# Mutations at the interface between a minibinder and CueO

The starting design is a 72-residue minibinder modelled against strands and adjoining loops of the bacterial blue copper oxidase CueO.

Target sequence: MPALPVARRRTLTLTGDISGASGAGVRFFIDGKLFDADRIDTEVEAGTVEEWRFVNVTDVFQHPMHIHVNPFQVIDVKGIPPGDTTWQTDPDIWWDTFRVPPNGEFTLRTYFRPDAPGKTVYHCHILPHEDNGMMGNLLINPPPGTPGNPSRAGGAAR

Starting binder sequence: QVDDVYSNKDDQAVARYKGKLYLIKFSSDDLDNSDDEKTFIAKSSSSRLKAKVRRISAKDENGYYQYKVKFQ

A model of the two together, with the target as the first chain:
Amino acid sequence: MPALPVARRRTLTLTGDISGASGAGVRFFIDGKLFDADRIDTEVEAGTVEEWRFVNVTDVFQHPMHIHVNPFQVIDVKGIPPGDTTWQTDPDIWWDTFRVPPNGEFTLRTYFRPDAPGKTVYHCHILPHEDNGMMGNLLINPPPGTPGNPSRAGGAAR
Amino acid sequence: QVDDVYSNKDDQAVARYKGKLYLIKFSSDDLDNSDDEKTFIAKSSSSRLKAKVRRISAKDENGYYQYKVKFQ
């Protein structure tokens, strides 16, 4: 992990409609929203460190949250089921996927590499949860003065 | 454990009550005035409670508000 200040702290809330009342199946939400291919849900700057806190309001599911492109370290976990020894909580481990405990939380720290800007996704790695809404679009802006940054200063393109 | 705080958006709050997390959704307009306290349904995957919610801060540097939540 680069020795940079945390540029932003975010909370992402995981919920589900498990009532089954409509017969349409279960829906899964991030921040109360279903996935929308045309919406950017999280926008970050390349070359920065952020902390993301996943809060799992679903008390019957764990959600293995997967983030594309940049790995992360897990700095805090809350709500590990008593007696469950399958959780690795060493903050020095790098993950691309980590389970949010049922009725629990975890906080990650990640570095958005300057050489990997662009649009990507984060989602629950359980395929039915992903297919039923638990995914978000992540835009990684390139650093200022590089191609594709909205405020790009006029370096000569060669 | 968090007993009565808060969240990250202008249309929701998350709070823990008796060990269980609940999401409270509302319209951004519902709590425009910091003196407003309104009752909403707080939902977990398995239960529903009434909760009173009041916005107690301006947006912080991350664009988030703090909410005071009182269940029942």
């Amino acid at each position: 992990m680069p020795a940079l200040p945390v540029a932003r702290r975010r909370t992402l809330t995981l919920t589900g409609d498990i009532s089954g009342a409509s017969g349409a199946g279960v829906r899964f939400f991030i921040d109360g929203k279903l996935f929308d291919a045309d919406r950017i849900d999280t926008e970050v700057e390349a070359g920065t460190v952020e902390e993301w806190r996943f809060v799992n309001v679903t008390d019957v599911f764990q959600h293995p949250m997967h983030i594309h492109v940049n790995p992360f370290q897990v700095i805090d976990v809350k709500g590990i089921p008593p007696g469950d020894t399958t959780w690795q909580t060493d903050p020095d481990i790098w993950w691309d996927t980590f389970r949010v405990p049922p009725n629990g939380e975890f906080t990650l720290r990640t570095y958005f590499r300057p050489d990997a800007p662009g649009k990507t996704v984060y989602h629950c790695h359980i395929l039915p949860h992903e297919d039923n809404g638990m995914m978000g679009n992540l835009l990684i802006n390139p650093p200022p003065g590089t191609p594709g940054n909205p405020s790009r200063a006029g370096g000569a393109a060669r | 454990q968090v007993d009565d705080v808060y969240s990250n958006k202008d249309d929701q709050a998350v709070a823990r009550y008796k060990g269980k997390l609940y999401l409270i959704k509302f319209s951004s307009d519902d709590l425009d005035n910091s003196d407003d306290e309104k009752t909403f349904i707080a939902k977990s995957s398995s239960s529903r409670l009434k909760a009173k919610v009041r916005r107690i801060s301006a947006k912080d540097e991350n664009g988030y508000y703090q909410y005071k939540v009182k269940f029942q």

The binder's strand residues V14, L21 and L23 cover a patch formed by target T13, T15, V57 and N103. Around it, binder K9 and K20 form salt bridges with target D31 and D59, respectively, while the binder loop carrying N62 and Y64 lies along target R8 to T11.

All structures and effects on binding here are computational judgments of a predicted interface, not measurements. Each mutant is made from, and compared with, the best design so far, called the template. Residues belong to the binder unless assigned to the target.

## L21N, N62K and Y64W

Together, L21N, N62K and Y64W are predicted to diminish binding, and the template stands. The mutant cannot be placed reliably. Asparagine may replace leucine poorly against target V57, although the loop mutations could equally be responsible.

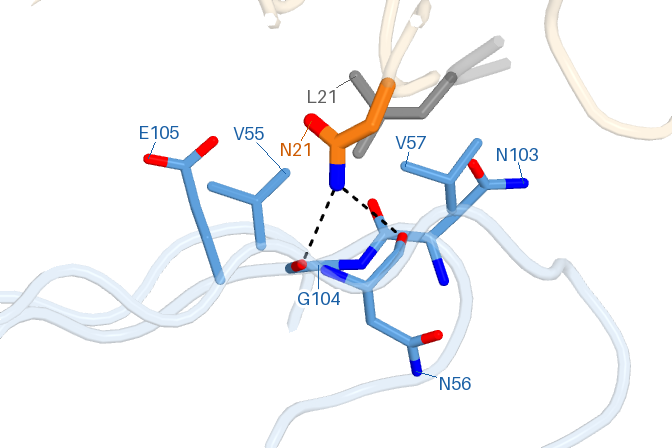
L21N near target V55, V57 and N103, with the old side chain gray, the new one orange and target residues blue. In every panel, a dashed line is a polar contact in that particular model; some don't hold up in repeat predictions, and the text doesn't count them.

## K20Y, L21K, K25T and S44K

K20Y, L21K, K25T and S44K leave predicted binding about the same and are not adopted. Position 20 loses its salt bridge to target D59, but K44 forms one. K21 still lies against target V57 and N103 and adds contact with target V55 and a salt bridge to target E105. Lost hydrogen bonds from R16 and S45 may offset these gains.

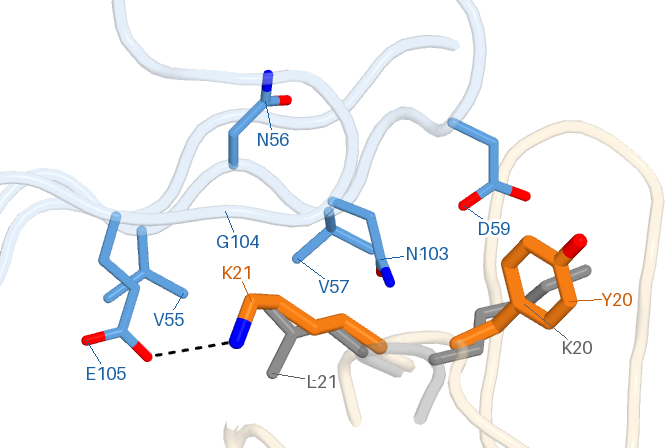
L21K and K20Y near target V57, D59, N103 and E105.

## N8E and L21F

The pair N8E and L21F is expected to diminish binding and is dropped. In the template, N8 only grazes target T11 and T13, while L21 rests against target V57 and N103. Without a dependable model of the mutant complex, the cause remains open.

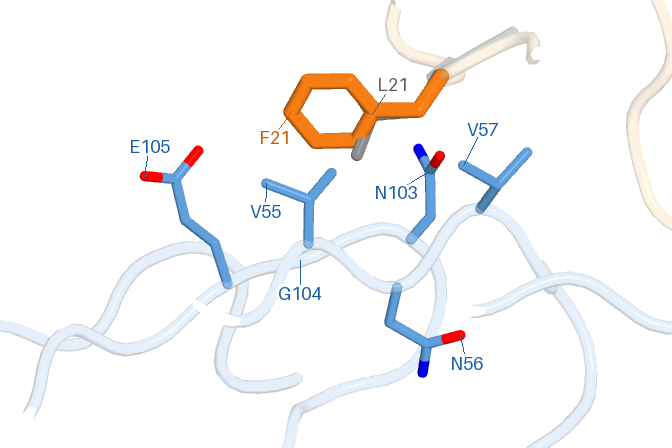
L21F beside target V55, V57 and N103.

## Q12D and Y64M

Combining Q12D with Y64M is predicted to diminish binding, so neither is kept. No clear binding mode emerges. Q12 hydrogen-bonds to target D31, which might repel an aspartate, and methionine lacks the hydroxyl with which Y64 can bond to the backbone of target T11.

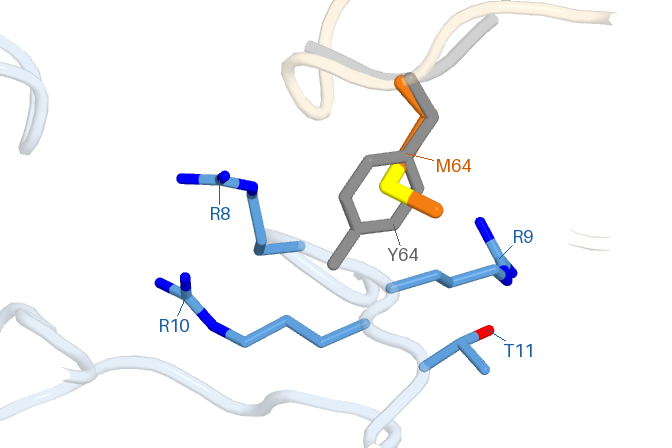
Y64M alongside target R8 to T11.

## N62W

N62W alone diminishes predicted binding and is discarded. N62 fits against target R8 and R9 and hydrogen-bonds to both. The mutant's placement is uncertain, but tryptophan may be too bulky for this close approach.

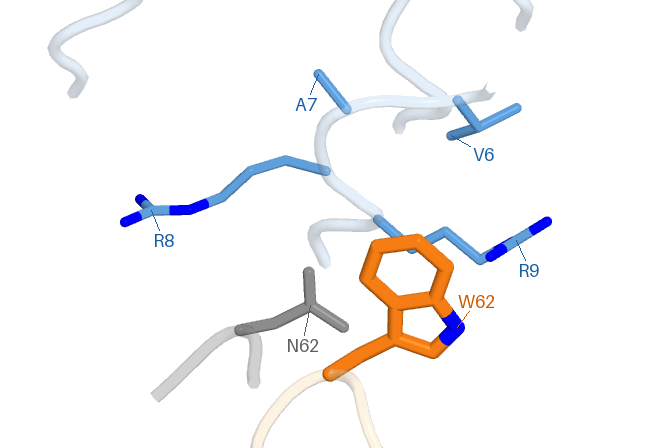
N62W alongside target V6 to R9.

## L23D

L23D is predicted to boost binding, and this mutant becomes the template. Aspartate touches target T15 and V57 just as leucine does, so local contacts do not explain the gain. Elsewhere, Y6 newly meets target R53 and V55 and hydrogen-bonds to target E105, suggesting an indirect benefit.

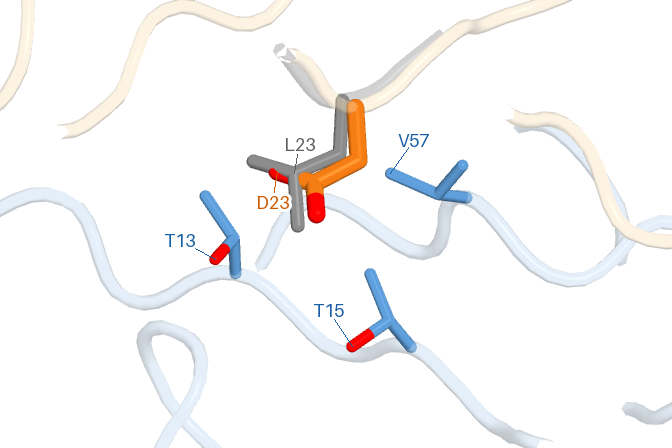
L23D near target T13, T15 and V57.

## N8D and N62L

N8D with N62L is predicted to boost binding greatly, and both enter the template. Where N8 hardly reaches the target, D8 lies against target R10 and hydrogen-bonds to the backbone of target T11. L62 gives up target R8 for contact with target A7, stays against target R9, and pairs with it backbone to backbone. An acid beside arginine and a leucine beside alanine are both plausible matches, though their contributions cannot be separated.

Elsewhere, Y6 loses its recent contacts, V14 reaches target V55, L21 reaches target G104, and K25 bonds to the backbone of target D31.

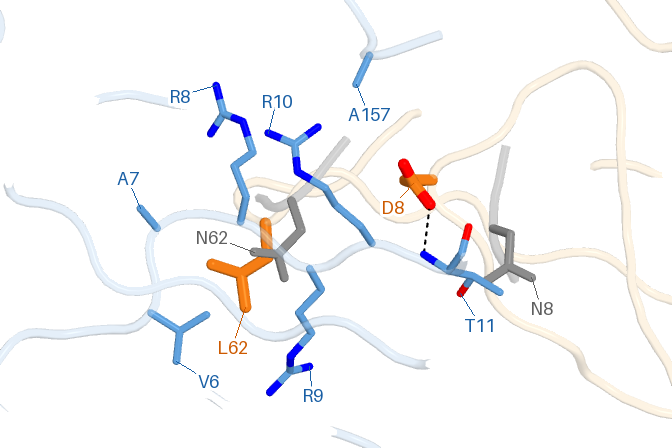
N62L and N8D along target V6 to T11, with the old binder overlaid on the new pose.

## Q12F and V14R

Q12F and V14R sharply diminish predicted binding, leaving the template unchanged. The mutant has no trustworthy placement. Phenylalanine offers no polar group to target D31, which Q12 touches, and arginine may crowd the site V14 occupies against target T13 and V55.

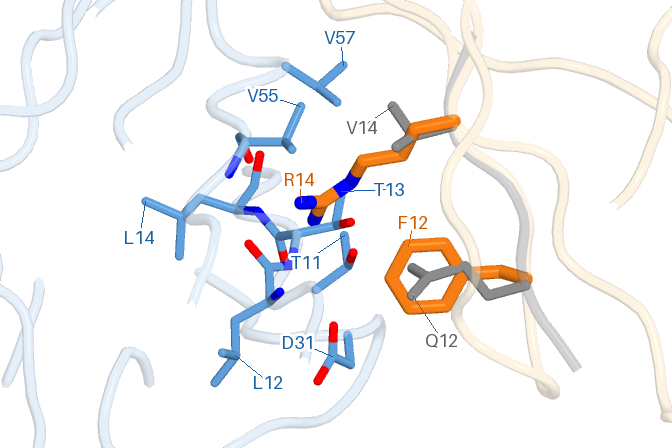
V14R and Q12F overlaid on the template's pose, near target T13, D31 and V55.

## K9R, L21A and K43M

The mutant carrying K9R, L21A and K43M is predicted to diminish binding severely and is set aside. Its contacts are unresolved. Alanine probably cannot cover target V55 and V57 as leucine does, and arginine may disturb the fit of K9 against target T11 and D31.

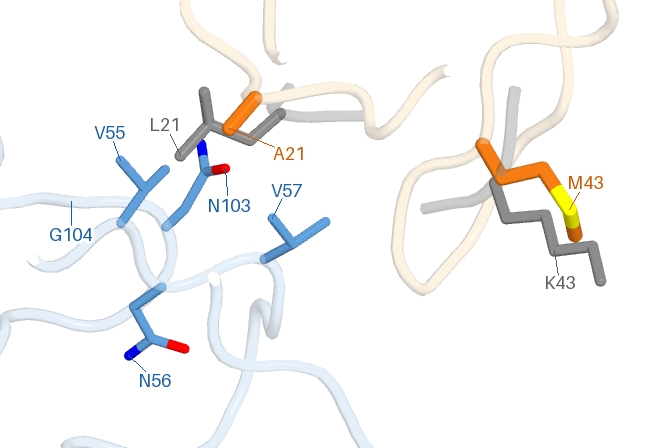
L21A and K43M near target V55, V57 and N103.

## D10P, S28A, Y64W and Q66K

With D10P, S28A, Y64W and Q66K, predicted binding diminishes greatly, and the template stays. W64 retains tyrosine's contact with target R9 but loses target R10 and the hydrogen bond to target T11. The other positions make no persistent target contact before or after, although they could affect the binder's shape.

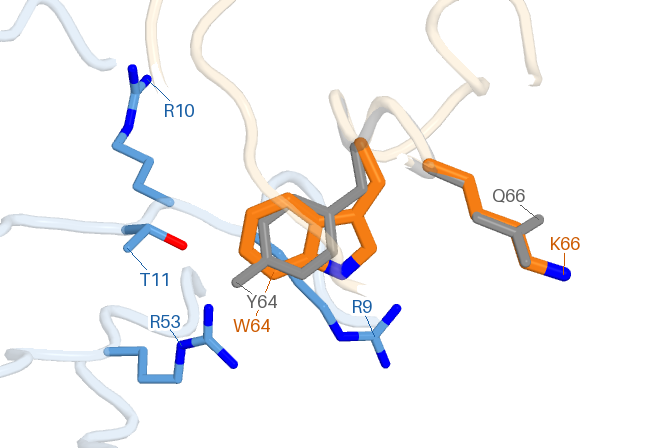
Y64W and Q66K with target R9, R10, T11 and R53.

## S7T

S7T by itself is expected to diminish binding substantially and is rejected. S7 merely brushes target T11, yet the mutant cannot be positioned with confidence. Contacts do not explain this; threonine's branching might strain the segment leading into D8 and K9.

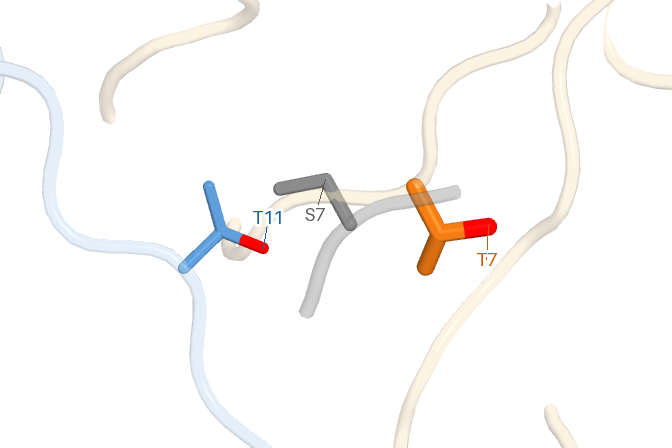
S7T overlaid on the template's pose, beside target T11.

## R16M and G19L

R16M and G19L are predicted to diminish binding strongly, so neither carries forward. Both original residues hydrogen-bond to target N103, and the mutant finds no convincing arrangement. Methionine cannot reproduce arginine's side-chain bond, and leucine may resist a loop conformation open to glycine.

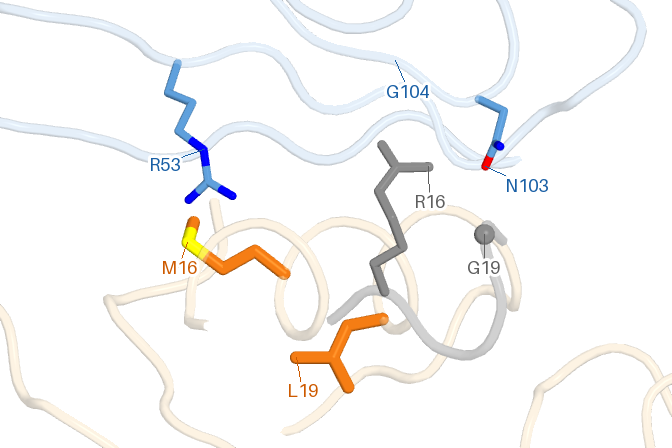
R16M and G19L overlaid on the template's pose, near target R53, N103 and G104.

## K20R, D23L, D35K and L49V

Together, K20R, D23L, D35K and L49V boost predicted binding and give a new template. R20 forms a salt bridge with target D59, which K20 by now only skims. L23 touches target T13 as well as T15, and Q12 regains a hydrogen bond to target D31. Positions 35 and 49 remain off the interface. Since L23D is favorable earlier, either the preference at 23 depends on context or the other mutations outweigh the reversal.

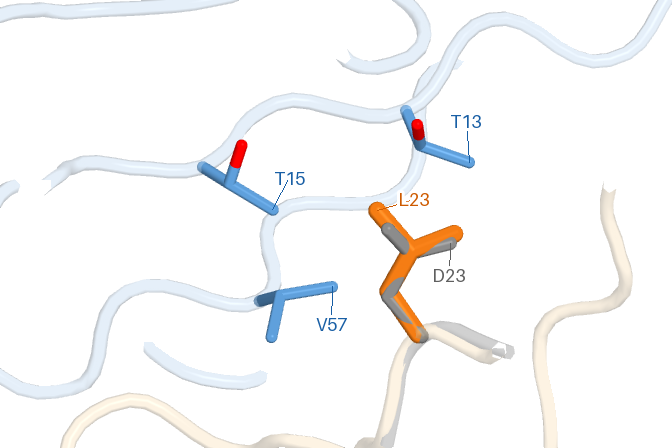
D23L near target T13, T15 and V57.

## L21F, K25P and E61D

L21F, K25P and E61D are predicted to boost binding and join the template. F21 keeps leucine's partners, target V55, V57, N103 and G104, and its ring may cover them more fully. P25 loses lysine's hydrogen bond to the backbone of target D31, while Q12 switches from that residue's side chain to its backbone. D61 stays peripheral. L21F fares worse earlier alongside N8E, so phenylalanine alone cannot take the credit.

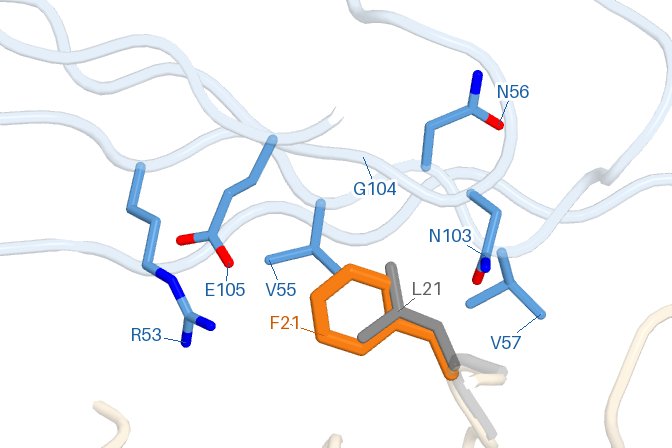
L21F among target V55, V57, N103 and G104.

## Y6M, Q12R, R16Q and S44N

Y6M, Q12R, R16Q and S44N greatly diminish computed binding and are not retained. The bound arrangement is uncertain. Y6 and S44 are marginal contacts, so disturbed bonds from Q12 and R16 to the backbones of target D31 and N103 offer one explanation.

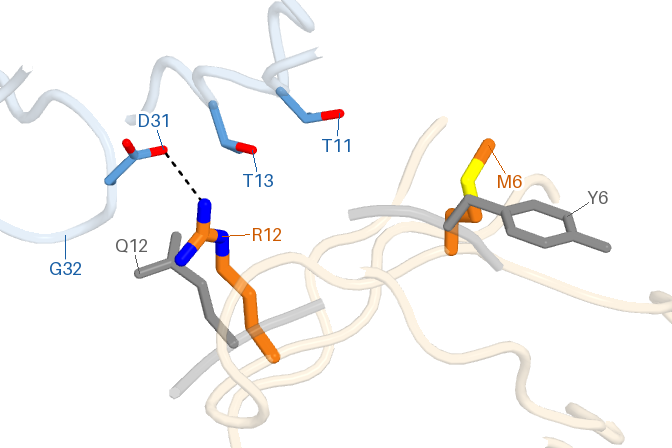
Q12R and Y6M near target T11, T13, D31 and G32.

## Q12N, F21L, K43L and S45I

The combination of Q12N, F21L, K43L and S45I is predicted to diminish binding steeply, and the template holds. No reliable complex results. Isoleucine lacks the hydroxyl that S45 offers target D59, while the smaller residues at 12 and 21 may reach target D31 and V55 less well.

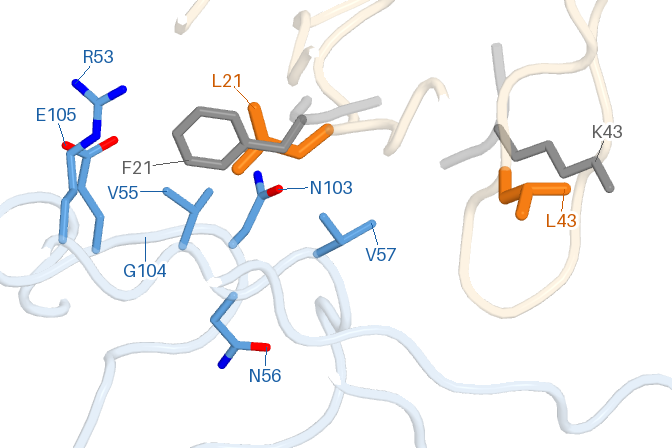
F21L and K43L near target V55, V57 and N103.

## K9R and K43M

K9R with K43M is expected to diminish binding greatly and is not adopted. R9 preserves the salt bridge to target D31 but loses the bond to the backbone of target T11 and approaches the like-charged target K33. V14 also loses target T13, though R20 gains target N103. Position 43 stays at the fringe, making K9R the likelier, but unproven, cause.

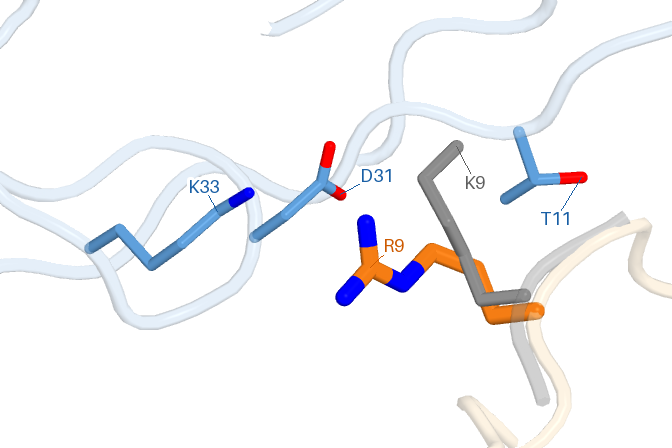
K9R with target T11, D31 and K33.

## Q12Y, V14A, R20K and L62P

Predicted binding diminishes sharply with Q12Y, V14A, R20K and L62P, so the template is kept. The binder shifts: Y12 hydrogen-bonds to target T13 and D31, and K20 still pairs with target D59, but A14 scarcely meets the target and G19 loses its bond to target N103. P62 loses leucine's hold on target V6, A7 and R9, perhaps because proline cannot donate a backbone hydrogen bond. New contacts, including a salt bridge from D11 to target K33, apparently do not compensate.

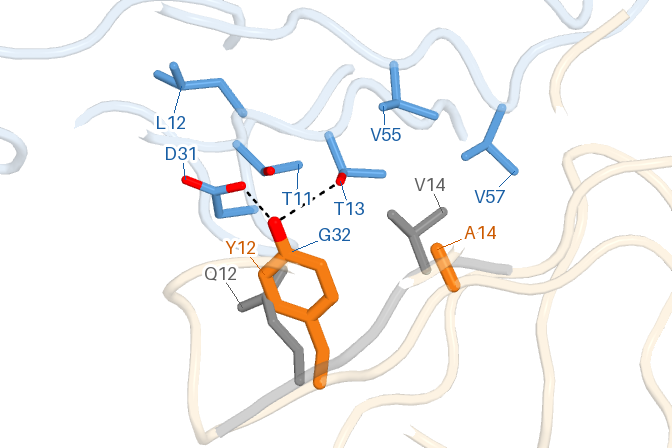
Q12Y and V14A near target T13, D31 and V55.

## K9Y, V14Q and Y64A

K9Y, V14Q and Y64A are predicted to diminish binding severely and are discarded. Although the mutant's position is unresolved, each mutation could contribute: Y9 lacks the charge that pairs with target D31, Q14 brings a polar group toward target V55, and A64 has no ring to lay against target R9 and R10.

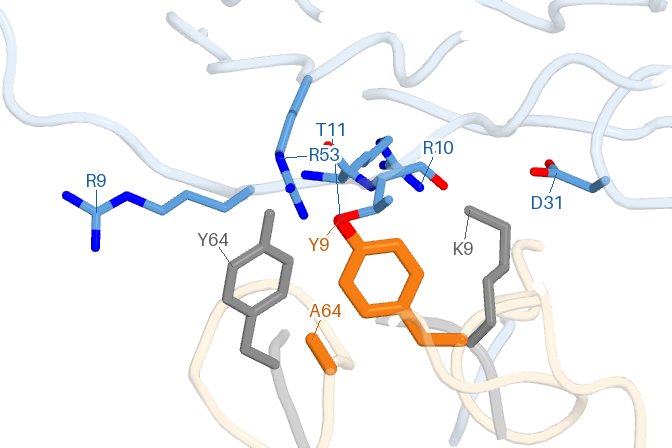
K9Y and Y64A overlaid on the template's pose, near target R9, R10, T11 and D31.

## What the predictions favor against CueO

The best design carries N8D, K20R, L21F, K25P, D35K, L49V, E61D and N62L, with leucine restored at 23. Its interface is modelled confidently, and its predicted binding is far better than that of the starting design.

Final binder sequence: QVDDVYSDKDDQAVARYKGRFYLIPFSSDDLDNSKDEKTFIAKSSSSRVKAKVRRISAKDDLGYYQYKVKFQ

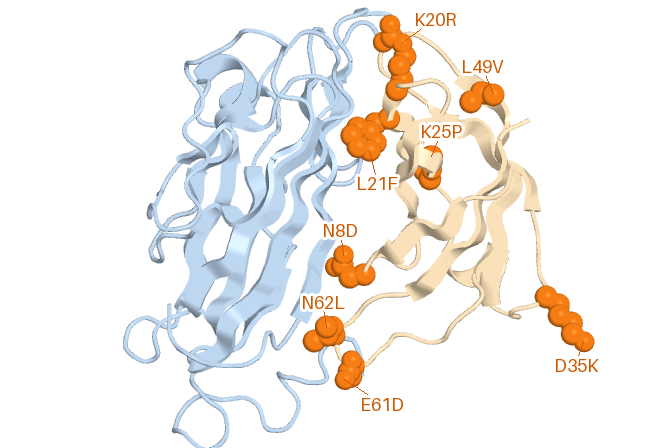
The final complex, with the target pale blue, the binder pale orange and side chains that differ from the start as orange spheres.

The predictions favor a largely nonpolar center, with compact V14 against target T13 and V55 and a large side chain at 21 over target V55 and V57. Position 23 accepts leucine or aspartate, depending on context. Along target V6 to T11, they favor aspartate at 8, leucine with backbone pairing at 62, and tyrosine at 64. Around the center, they favor K9 and R20 opposite target D31 and D59, supported by hydrogen bonds from Q12 and S45, with R16 and G19 holding target N103.

The clearest things to avoid are tryptophan at 62 and threonine at 7, each unfavorable alone. Combined mutants also argue, less directly, against arginine at 9, proline at 62, very short side chains at 21, and replacing Q12, V14, R16 or Y64.